The target is a type II toxin-antitoxin system VapC family toxin from Methanomicrobiales.

Target sequence: MIYLDSNVFLYAILYEENSFPQVHQSKQLLSDIIRHNIQACTSILTWDEIVFVVRKKIGIDESIRTGEKFLSFPNMRFIEPDHEILTIAQDFITSYKIRPRDAIHAASAYHYGAKAFVSDDSDFDCMKEIQRVSLQDYSQ

Starting binder: QEEEEEELSEEEEEALEEWLNDFFSPFRSFVRRKLMERFGLSEEQVDRILARHDQAEGEFSFSSIRRRYIDNPNMSEEELLRFLLRNQ

Co-folded model of the target and the binder:
Amino acid sequence: MIYLDSNVFLYAILYEENSFPQVHQSKQLLSDIIRHNIQACTSILTWDEIVFVVRKKIGIDESIRTGEKFLSFPNMRFIEPDHEILTIAQDFITSYKIRPRDAIHAASAYHYGAKAFVSDDSDFDCMKEIQRVSLQDYSQ
Amino acid sequence: QEEEEEELSEEEEEALEEWLNDFFSPFRSFVRRKLMERFGLSEEQVDRILARHDQAEGEFSFSSIRRRYIDNPNMSEEELLRFLLRNQ
Repeated sequence: MIYLDSNVFLYAILYEENSFPQVHQSKQLLSDIIRHNIQACTSILTWDEIVFVVRKKIGIDESIRTGEKFLSFPNMRFIEPDHEILTIAQDFITSYKIRPRDAIHAASAYHYGAKAFVSDDSDFDCMKEIQRVSLQDYSQ
Repeated sequence: QEEEEEELSEEEEEALEEWLNDFFSPFRSFVRRKLMERFGLSEEQVDRILARHDQAEGEFSFSSIRRRYIDNPNMSEEELLRFLLRNQ
């Protein structure tokens, strides 16, 4: 099972194909998850991050539609951070001084034993509890 | 990590492609809907308008208009649609 950072979805949704190589890479990964039954997960907090950004940058109606489609994303498990995950996230903040939301993503991935943490944010590289994989290294 | 592949029917593959394209294109979906609703344009008329901007260079390219709208909180929906409807 692989864990997707929120930015995997945001690259696919917000930017033009030629703006960043991550746009193509993220679209391909998300297509492969559905098409090839790849076991994938993300946080339920990813919904909040996506809906907020789409609402702010495009519009309310599109944020509603994007939120509905995100929750219906096939072959995607949505992890609900509980007290145990937040305890792990707090330890990560103490040890690595990462942002709280990043700590929740990392703690969720760690707690559920994700084999890869797909993210282009190298700030996670200092963390020995997770194995970060860039979109480039994961993609074709 | 190796991928596992499962064959989809042609109908299932087409439906999946449409779902994915829609998920990836909230801005384009927004523009299509607004042009049809506000100006009574047909799907074919909207396709021609968007294709024209996909081919355009500079400030009238779809990419530039999208970036300007997404990155500029002061650009109104009306301004966006008027840029798209100009004879460019």

Both the structures and the outcomes I describe were computed, so every statement about binding is a prediction and not a measurement.

The first mutation was Tyr69Phe, on the binder's helix 3. With it made, the binder was predicted to bind the target equally well, and the incumbent stayed. Tyr69 had only grazed the target's Lys57 and Ile58, and Phe69 did the same. Elsewhere, the binder's Arg33 lost its salt bridge with the target's Asp61. The side chain gave up a hydroxyl that had made no contact of note, which probably explains why so little changed.

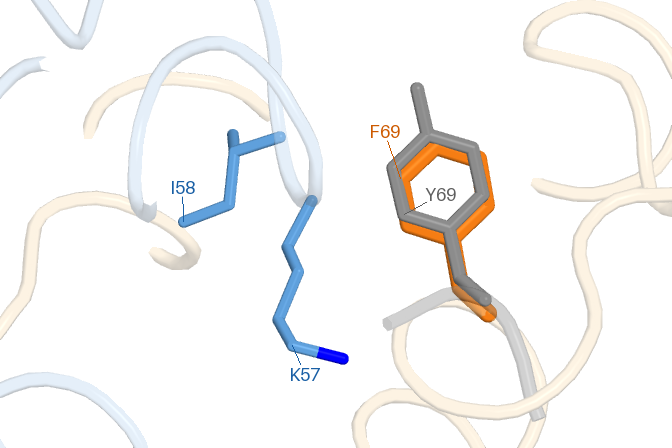
Tyr69Phe close up, with the old side chain in gray, the new one in orange and the target's Lys57 and Ile58 in blue. In every panel, a dashed line is a polar contact in that particular model; the description keeps to bonds found in a majority of the models.

Next came Glu3Lys, in the loop before helix 1. We assessed it, and the binder was predicted to perform like the incumbent, which was kept. Glu3 had no steady contact with the target, and Lys3 managed only a marginal one with the target's Asn37. Reversing a charge this far from any partner probably had little to act on.

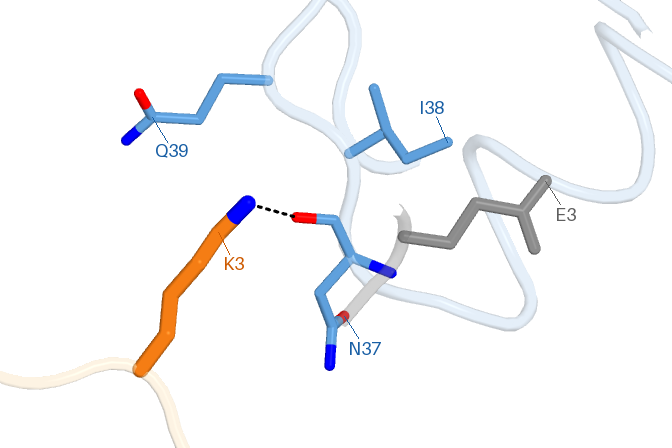
Glu3Lys close up, with the old binder laid onto the new pose, near the target's Asn37, Ile38 and Gln39.

The next design combined Leu8Tyr/Glu17Asp/Ser64Ala, in the first loop, helix 1 and helix 3. The substitutions were predicted to enhance affinity for the target, and the design became the new incumbent. Leu8 had touched nothing steadily, whereas Tyr8 packed against the target's Arg35. Asp17 kept the salt bridge that Glu17 had made with that same arginine, and residue 64 had no steady contact before or after. The aromatic ring against Arg35 may have helped, but the three mutations were not separated.

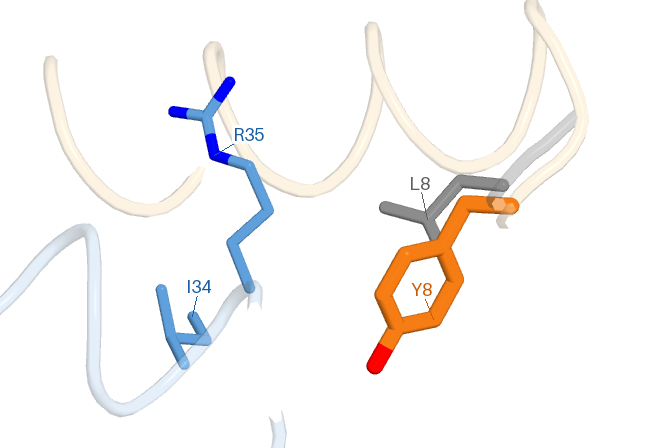
Leu8Tyr close up, with the target's Ile34 and Arg35.

On that background came Trp19Thr/Phe24Asp/Phe30His, all on helix 1. With these made, the binder was predicted to bind the target far worse, so the incumbent held. Trp19 had packed on the target's Ile34, Lys69, Phe73 and Pro74, Phe24 on Ala12, Lys27 and Leu30, and Phe30 on Ile58 and Glu62. The model could not place any of the three replacements with confidence. Swapping three large aromatics for smaller, more polar side chains probably stripped away much of the hydrophobic contact, though we can't say which loss mattered most.

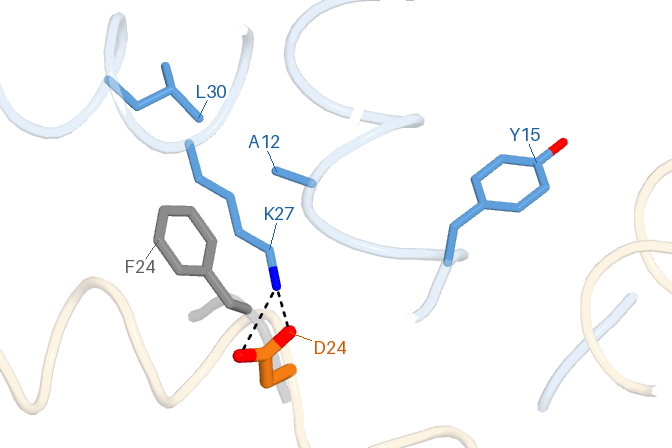
Phe24Asp close up, with the target's Ala12, Tyr15, Lys27 and Leu30.

Then Pro73Gly, in the loop after helix 3. We assessed it, and the binder was predicted to perform on a par with the incumbent, which stayed in place. Neither Pro73 nor Gly73 had a steady contact with the target. The binder's Tyr69 did pick up a hydrogen bond to the backbone of the target's Ile58, with no visible benefit. A position that touches nothing probably has little direct say in binding.

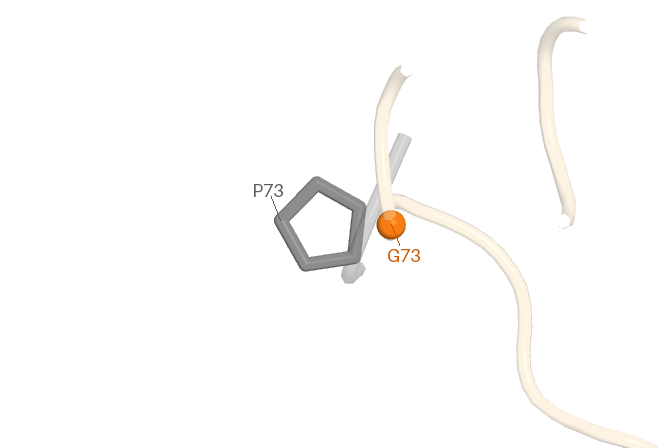
Pro73Gly close up, with no target residue near enough to be drawn.

The next design carried Leu20Trp/Phe24Val/Pro26Arg/Phe30Leu, again all on helix 1. The substitutions were predicted to reduce affinity for the target greatly, and the incumbent was retained. The whole pose moved. Trp20 left Ser31 and Ile34 and took over the contacts with Ala12, Lys27 and Leu30 that Phe24 had made, while Val24 ended up against Glu16. Arg26 gave up packing on Ile13 and Ile58 for a salt bridge with Glu62, but sat near the target's Arg65, a like charge. Leu30 kept only a faint touch on Ile58 and Glu62. The bulky Trp20 may have displaced its neighbor, but with four mutations and a moved pose, that is only a suggestion.

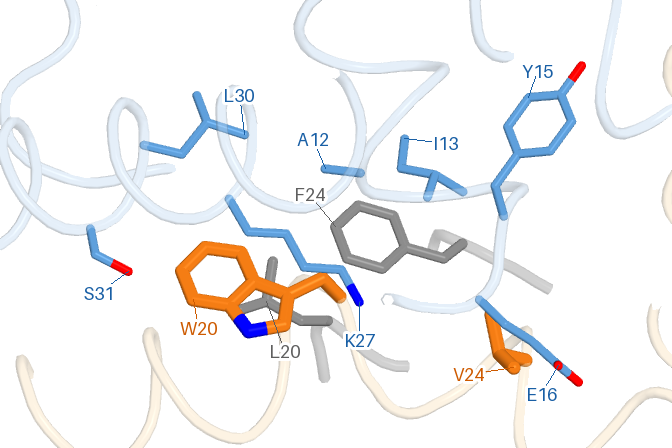
Leu20Trp and Phe24Val close up, with the old binder laid onto the new pose, near the target's Ala12, Ile13, Tyr15, Glu16, Lys27, Leu30 and Ser31.

After that came a single mutation on helix 3, Arg66Gln. With it made, the binder was predicted to bind the target far better, and it became the new incumbent. On paper, Arg66 had looked busier: it hydrogen bonded to the backbone of the target's Ile13 and Leu14, packed on Tyr15 and Glu16, and formed a salt bridge with Glu16. Gln66 kept the hydrogen bond to Leu14's backbone and the packing on Tyr15. Nearby, the binder's Arg67 gained packing on Tyr15 and a hydrogen bond to Ser19's backbone. A shorter, neutral side chain may simply fit better here, but the contact list alone would not have forecast so large a gain.

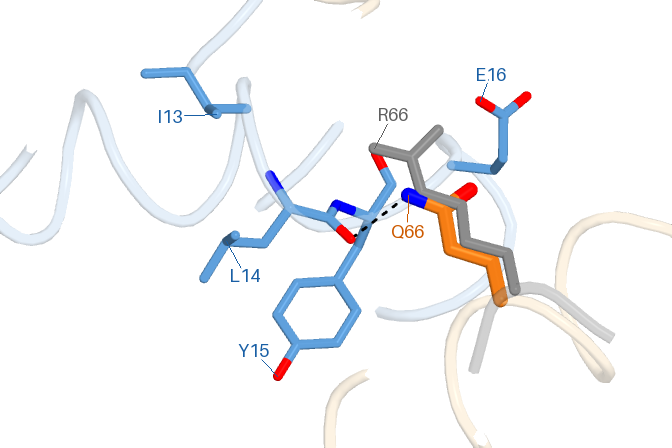
Arg66Gln close up, with the target's Ile13, Leu14, Tyr15 and Glu16.

Building on Gln66, the next design had Leu16Ile/Phe24Trp/Arg28His on helix 1 and Asp71Val on helix 3. We assessed it, and the binder was predicted to fall far short of the incumbent, which stood. Ile16 still packed on Ile34, and Trp24 still covered Ala12, Lys27 and Leu30. The polar contacts suffered: His28 lost Arg28's salt bridge with the target's Glu16, and Val71 lost Asp71's hydrogen bond to Tyr15. Losing a charge pair and a hydrogen bond is a plausible cause, though the effects can't be divided among the four.

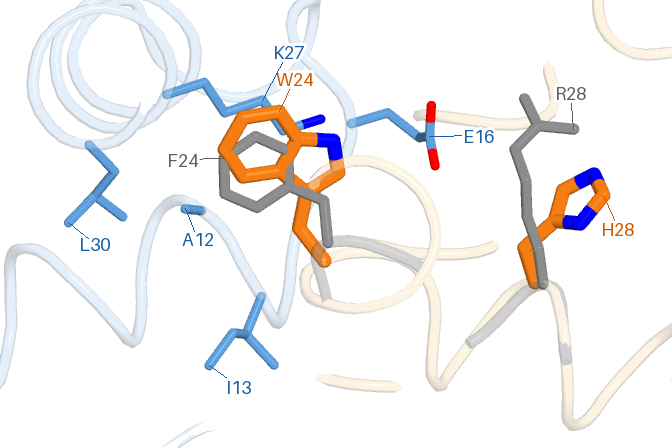
Phe24Trp and Arg28His close up, with the target's Ala12, Ile13, Glu16, Lys27 and Leu30.

Next was Glu5Ser/Leu16Ile/Leu20Trp/Ser63His, spanning the first loop, helix 1 and helix 3. The substitutions were predicted to reduce affinity for the target, so the incumbent remained. Residue 5 touched nothing either way, and Ile16 kept its packing on Ile34. Trp20 held Ser31 and Ile34 and added Lys27 and Leu30, while His63 kept Glu16 and its hydrogen bond to Asn18. The mutated positions therefore lost almost nothing, and their contacts don't explain the result. Away from them, the binder's Asp22 lost a salt bridge with Arg65, and Phe23 lost its packing on Phe9.

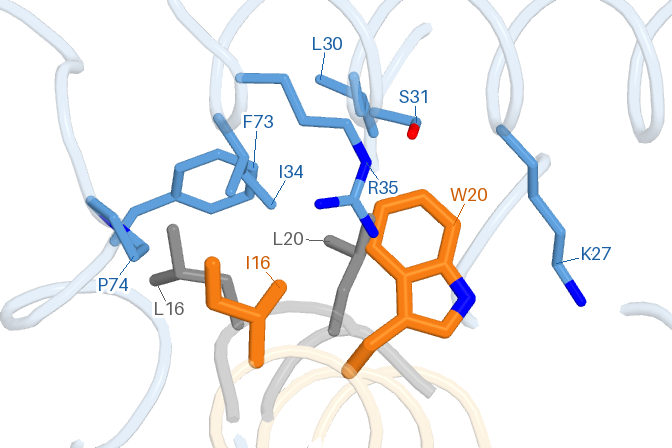
Leu20Trp and Leu16Ile close up, with the target's Lys27, Leu30, Ser31, Ile34, Arg35, Phe73 and Pro74.

Then Trp19Tyr/Ser63Arg/Ile70Met, one on helix 1 and two on helix 3. With these made, the binder was predicted to bind the target worse, and the incumbent stayed. Tyr19 kept Lys69, Phe73 and Pro74, and added Ile34 and a hydrogen bond to Lys69's backbone. Arg63 also gained contacts, with Asn18 and Ser19. Met70 went the other way, keeping Leu14 and Lys57 but losing Tyr15 and Ile58. That lost hydrophobic packing may have counted, but the trio hides which mutation did the harm.

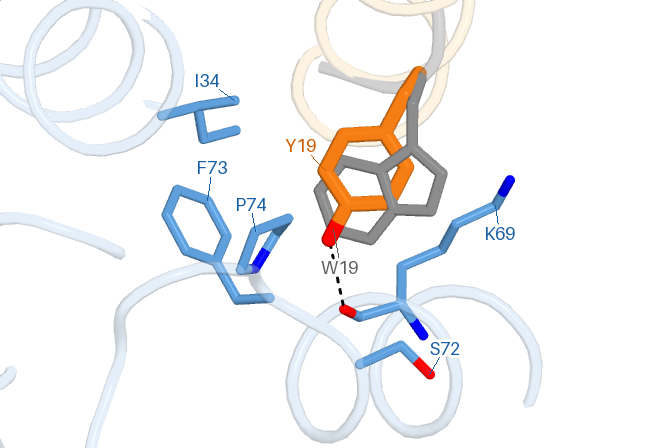
Trp19Tyr close up, with the target's Ile34, Lys69, Ser72, Phe73 and Pro74.

The following design joined Glu3Pro/Glu6Gly in the first loop with Phe24Leu on helix 1 and Ser63Ala on helix 3. We assessed it, and the binder was predicted to outperform the incumbent, so all four mutations were carried forward. Positions 3 and 6 had no steady contacts before or after. Leu24 kept Ala12 and Lys27 and exchanged Leu30 for Ile13. Ala63 still packed on Glu16 but gave up the hydrogen bond to Asn18. Leucine stays hydrophobic while being smaller than phenylalanine, which may suit this patch, though no single mutation can claim the gain.

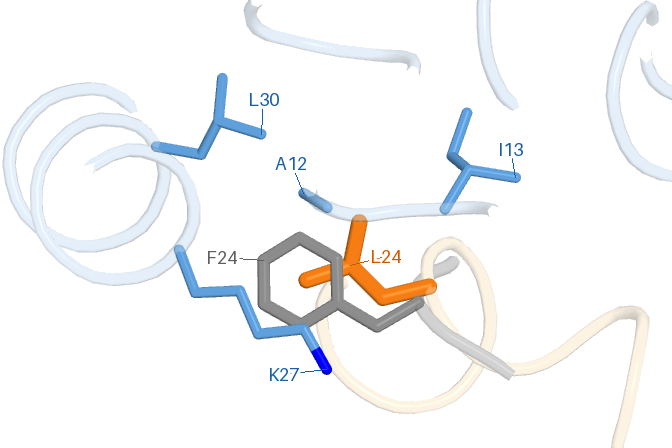
Phe24Leu close up, with the target's Ala12, Ile13, Lys27 and Leu30.

From there came Tyr8Glu/Glu13Leu/Leu24Ala/Arg33Asp, the first in the loop and the rest on helix 1. The substitutions were predicted to cut affinity for the target severely, and the incumbent was kept. The pose shifted. Glu8 still packed on Arg35 but lost Tyr8's hydrogen bond to Asn75, and Leu13 lost Glu13's salt bridge with Arg35. Ala24 and Asp33 had no steady contacts left, where Arg33 had paired with the target's Asp61 and Glu62. Placing an acid opposite two acids is an obvious liability, but it was one of four changes.

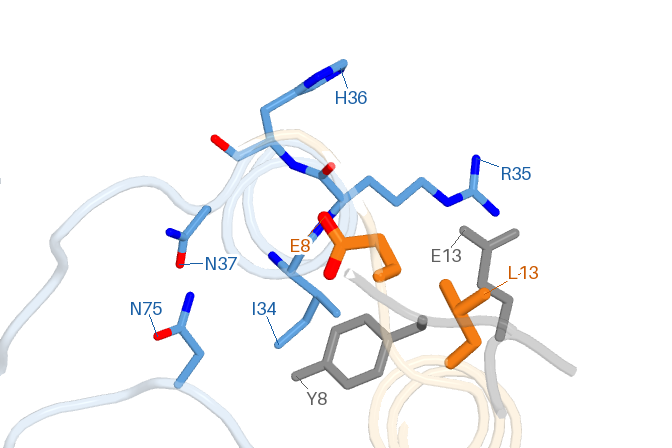
Tyr8Glu and Glu13Leu close up, with the target's Ile34, Arg35, His36, Asn37 and Asn75.

Next, Glu7Gln in the loop was combined with Phe30Asp/Arg33Phe on helix 1. With these made, the binder was predicted to bind the target worse, and the incumbent held its place. Gln7 lost Glu7's hydrogen bond and packing with His36. Asp30 still packed on Ile58 and Glu62 and paired with Arg65, but now faced Glu62 with a like charge. Phe33 lost both of Arg33's salt bridges and packed on Arg65 instead. Giving up positive charge beside Asp61 and Glu62 probably hurt, though the design doesn't isolate it.

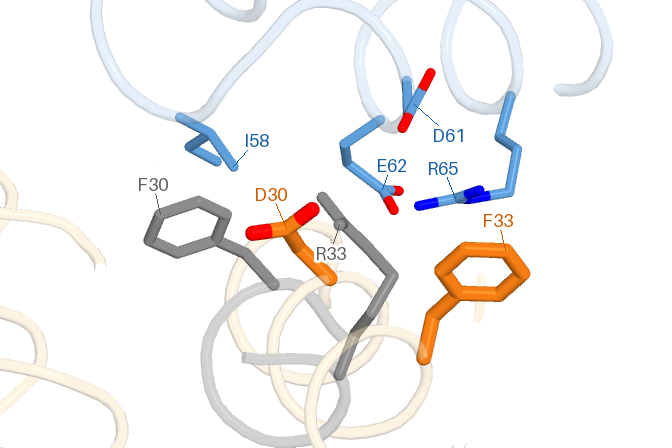
Phe30Asp and Arg33Phe close up, with the target's Ile58, Asp61, Glu62 and Arg65.

Then a single mutation on helix 3, Ile70Leu. We assessed it, and the binder was predicted to underperform the incumbent, which stayed. Leu70 kept its packing on Leu14, Tyr15 and Lys57, and its own backbone still hydrogen bonded to Lys57, but it lost Ile58. The two side chains are equally greasy and the same size, so the difference is probably one of shape. Because nothing else was mutated, the predicted loss belongs to this position.

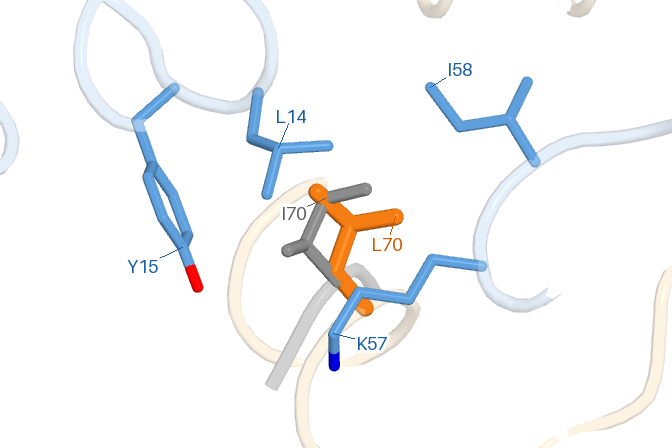
Ile70Leu close up, with the target's Leu14, Tyr15, Lys57 and Ile58.

Glu7Gln then came up by itself. The substitution was predicted to be neutral with respect to affinity for the target, and the incumbent was unchanged. Gln7 again lost the hydrogen bond and packing with the target's His36, so that contact seems to have been worth little in the model.

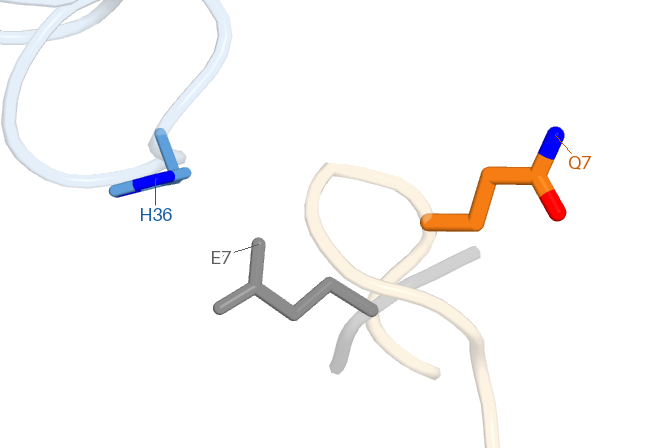
Glu7Gln close up, with the target's His36.

The next design was Trp19Gln/Arg28Tyr/Ser29His, all on helix 1. With these made, the binder was predicted to bind the target far worse, and the incumbent stood. Gln19 kept Pro74 but lost Lys69, Ser72 and Phe73. Tyr28 lost the salt bridge with Glu16, and residue 29 stayed at the margin, near Glu62 and now Arg65. A small polar side chain can't cover what tryptophan covers, which probably accounts for part of the drop.

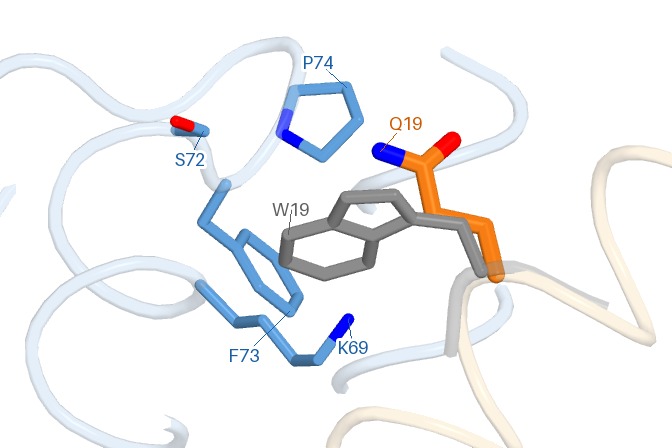
Trp19Gln close up, with the target's Lys69, Ser72, Phe73 and Pro74.

Then came Glu13Thr/Ser29Gly on helix 1 with Gln66Arg on helix 3. We assessed it, and the binder was predicted to trail the incumbent by a wide margin, so it was not adopted. Thr13 lost the salt bridge with Arg35, and Gly29 remained marginal against Glu62. Arg66 recovered its hydrogen bonds to the backbone of Ile13 and Leu14 and its salt bridge with Glu16, yet the design still fell. That agrees with the earlier gain from Arg66Gln, although the lost charge at position 13 may have contributed.

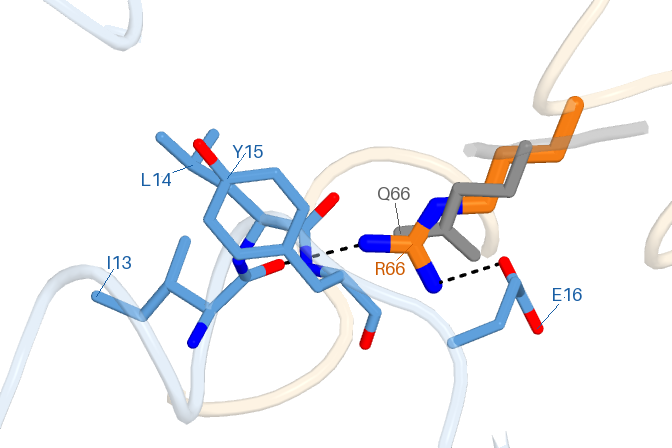
Gln66Arg close up, with the target's Ile13, Leu14, Tyr15 and Glu16.

That was the last design, and the best overall was the incumbent it failed to displace: the starting binder with Leu8Tyr/Glu17Asp/Ser64Ala, Arg66Gln and Glu3Pro/Glu6Gly/Phe24Leu/Ser63Ala. It was predicted to bind far better than the start.

Final binder: QEPEEGEYSEEEEEALDEWLNDFLSPFRSFVRRKLMERFGLSEEQVDRILARHDQAEGEFSFAAIQRRYIDNPNMSEEELLRFLLRNQ

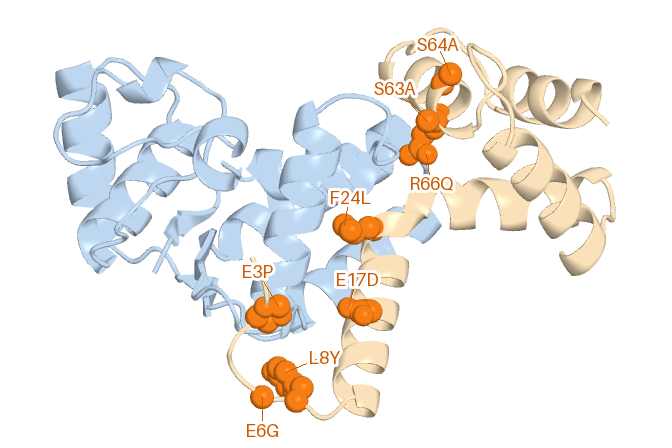
The whole final complex, with the target in pale blue, the binder in pale orange and the side chains that differ from the start as orange spheres.

So what does this target want from a binder? The predictions favor a hydrophobic helix 1 with charges at chosen points. Position 19 favored tryptophan against Lys69, Ser72, Phe73 and Pro74; threonine, tyrosine and glutamine all appeared in weaker designs, always with other mutations. Position 24 wants a mid-sized hydrophobic side chain near Ala12, Ile13 and Lys27. Leucine came with a gain, while aspartate, valine, tryptophan and alanine came with losses, all in combinations. Position 30 favored phenylalanine over histidine, leucine or aspartate, with the same caveat.

For the charges, the predictions favor acids at 13 and 17 facing Arg35, and arginines at 28 and 33 facing Glu16 and the Asp61/Glu62 pair. Designs that removed the charge at 13, 28 or 33 all fell, though never through that change alone.

On helix 3 the evidence is cleaner. Glutamine beat arginine at 66 as a single mutation, and isoleucine beat leucine at 70. Positions 3, 7, 69 and 73 tolerated the single mutations tried there, so they look like poor places to seek large gains. What to avoid, then, is polar replacement of the helix 1 aromatics, acids facing Asp61 and Glu62, and counting contacts as if more were always better: Arg66 made more of them than Gln66, and was predicted to bind far less well.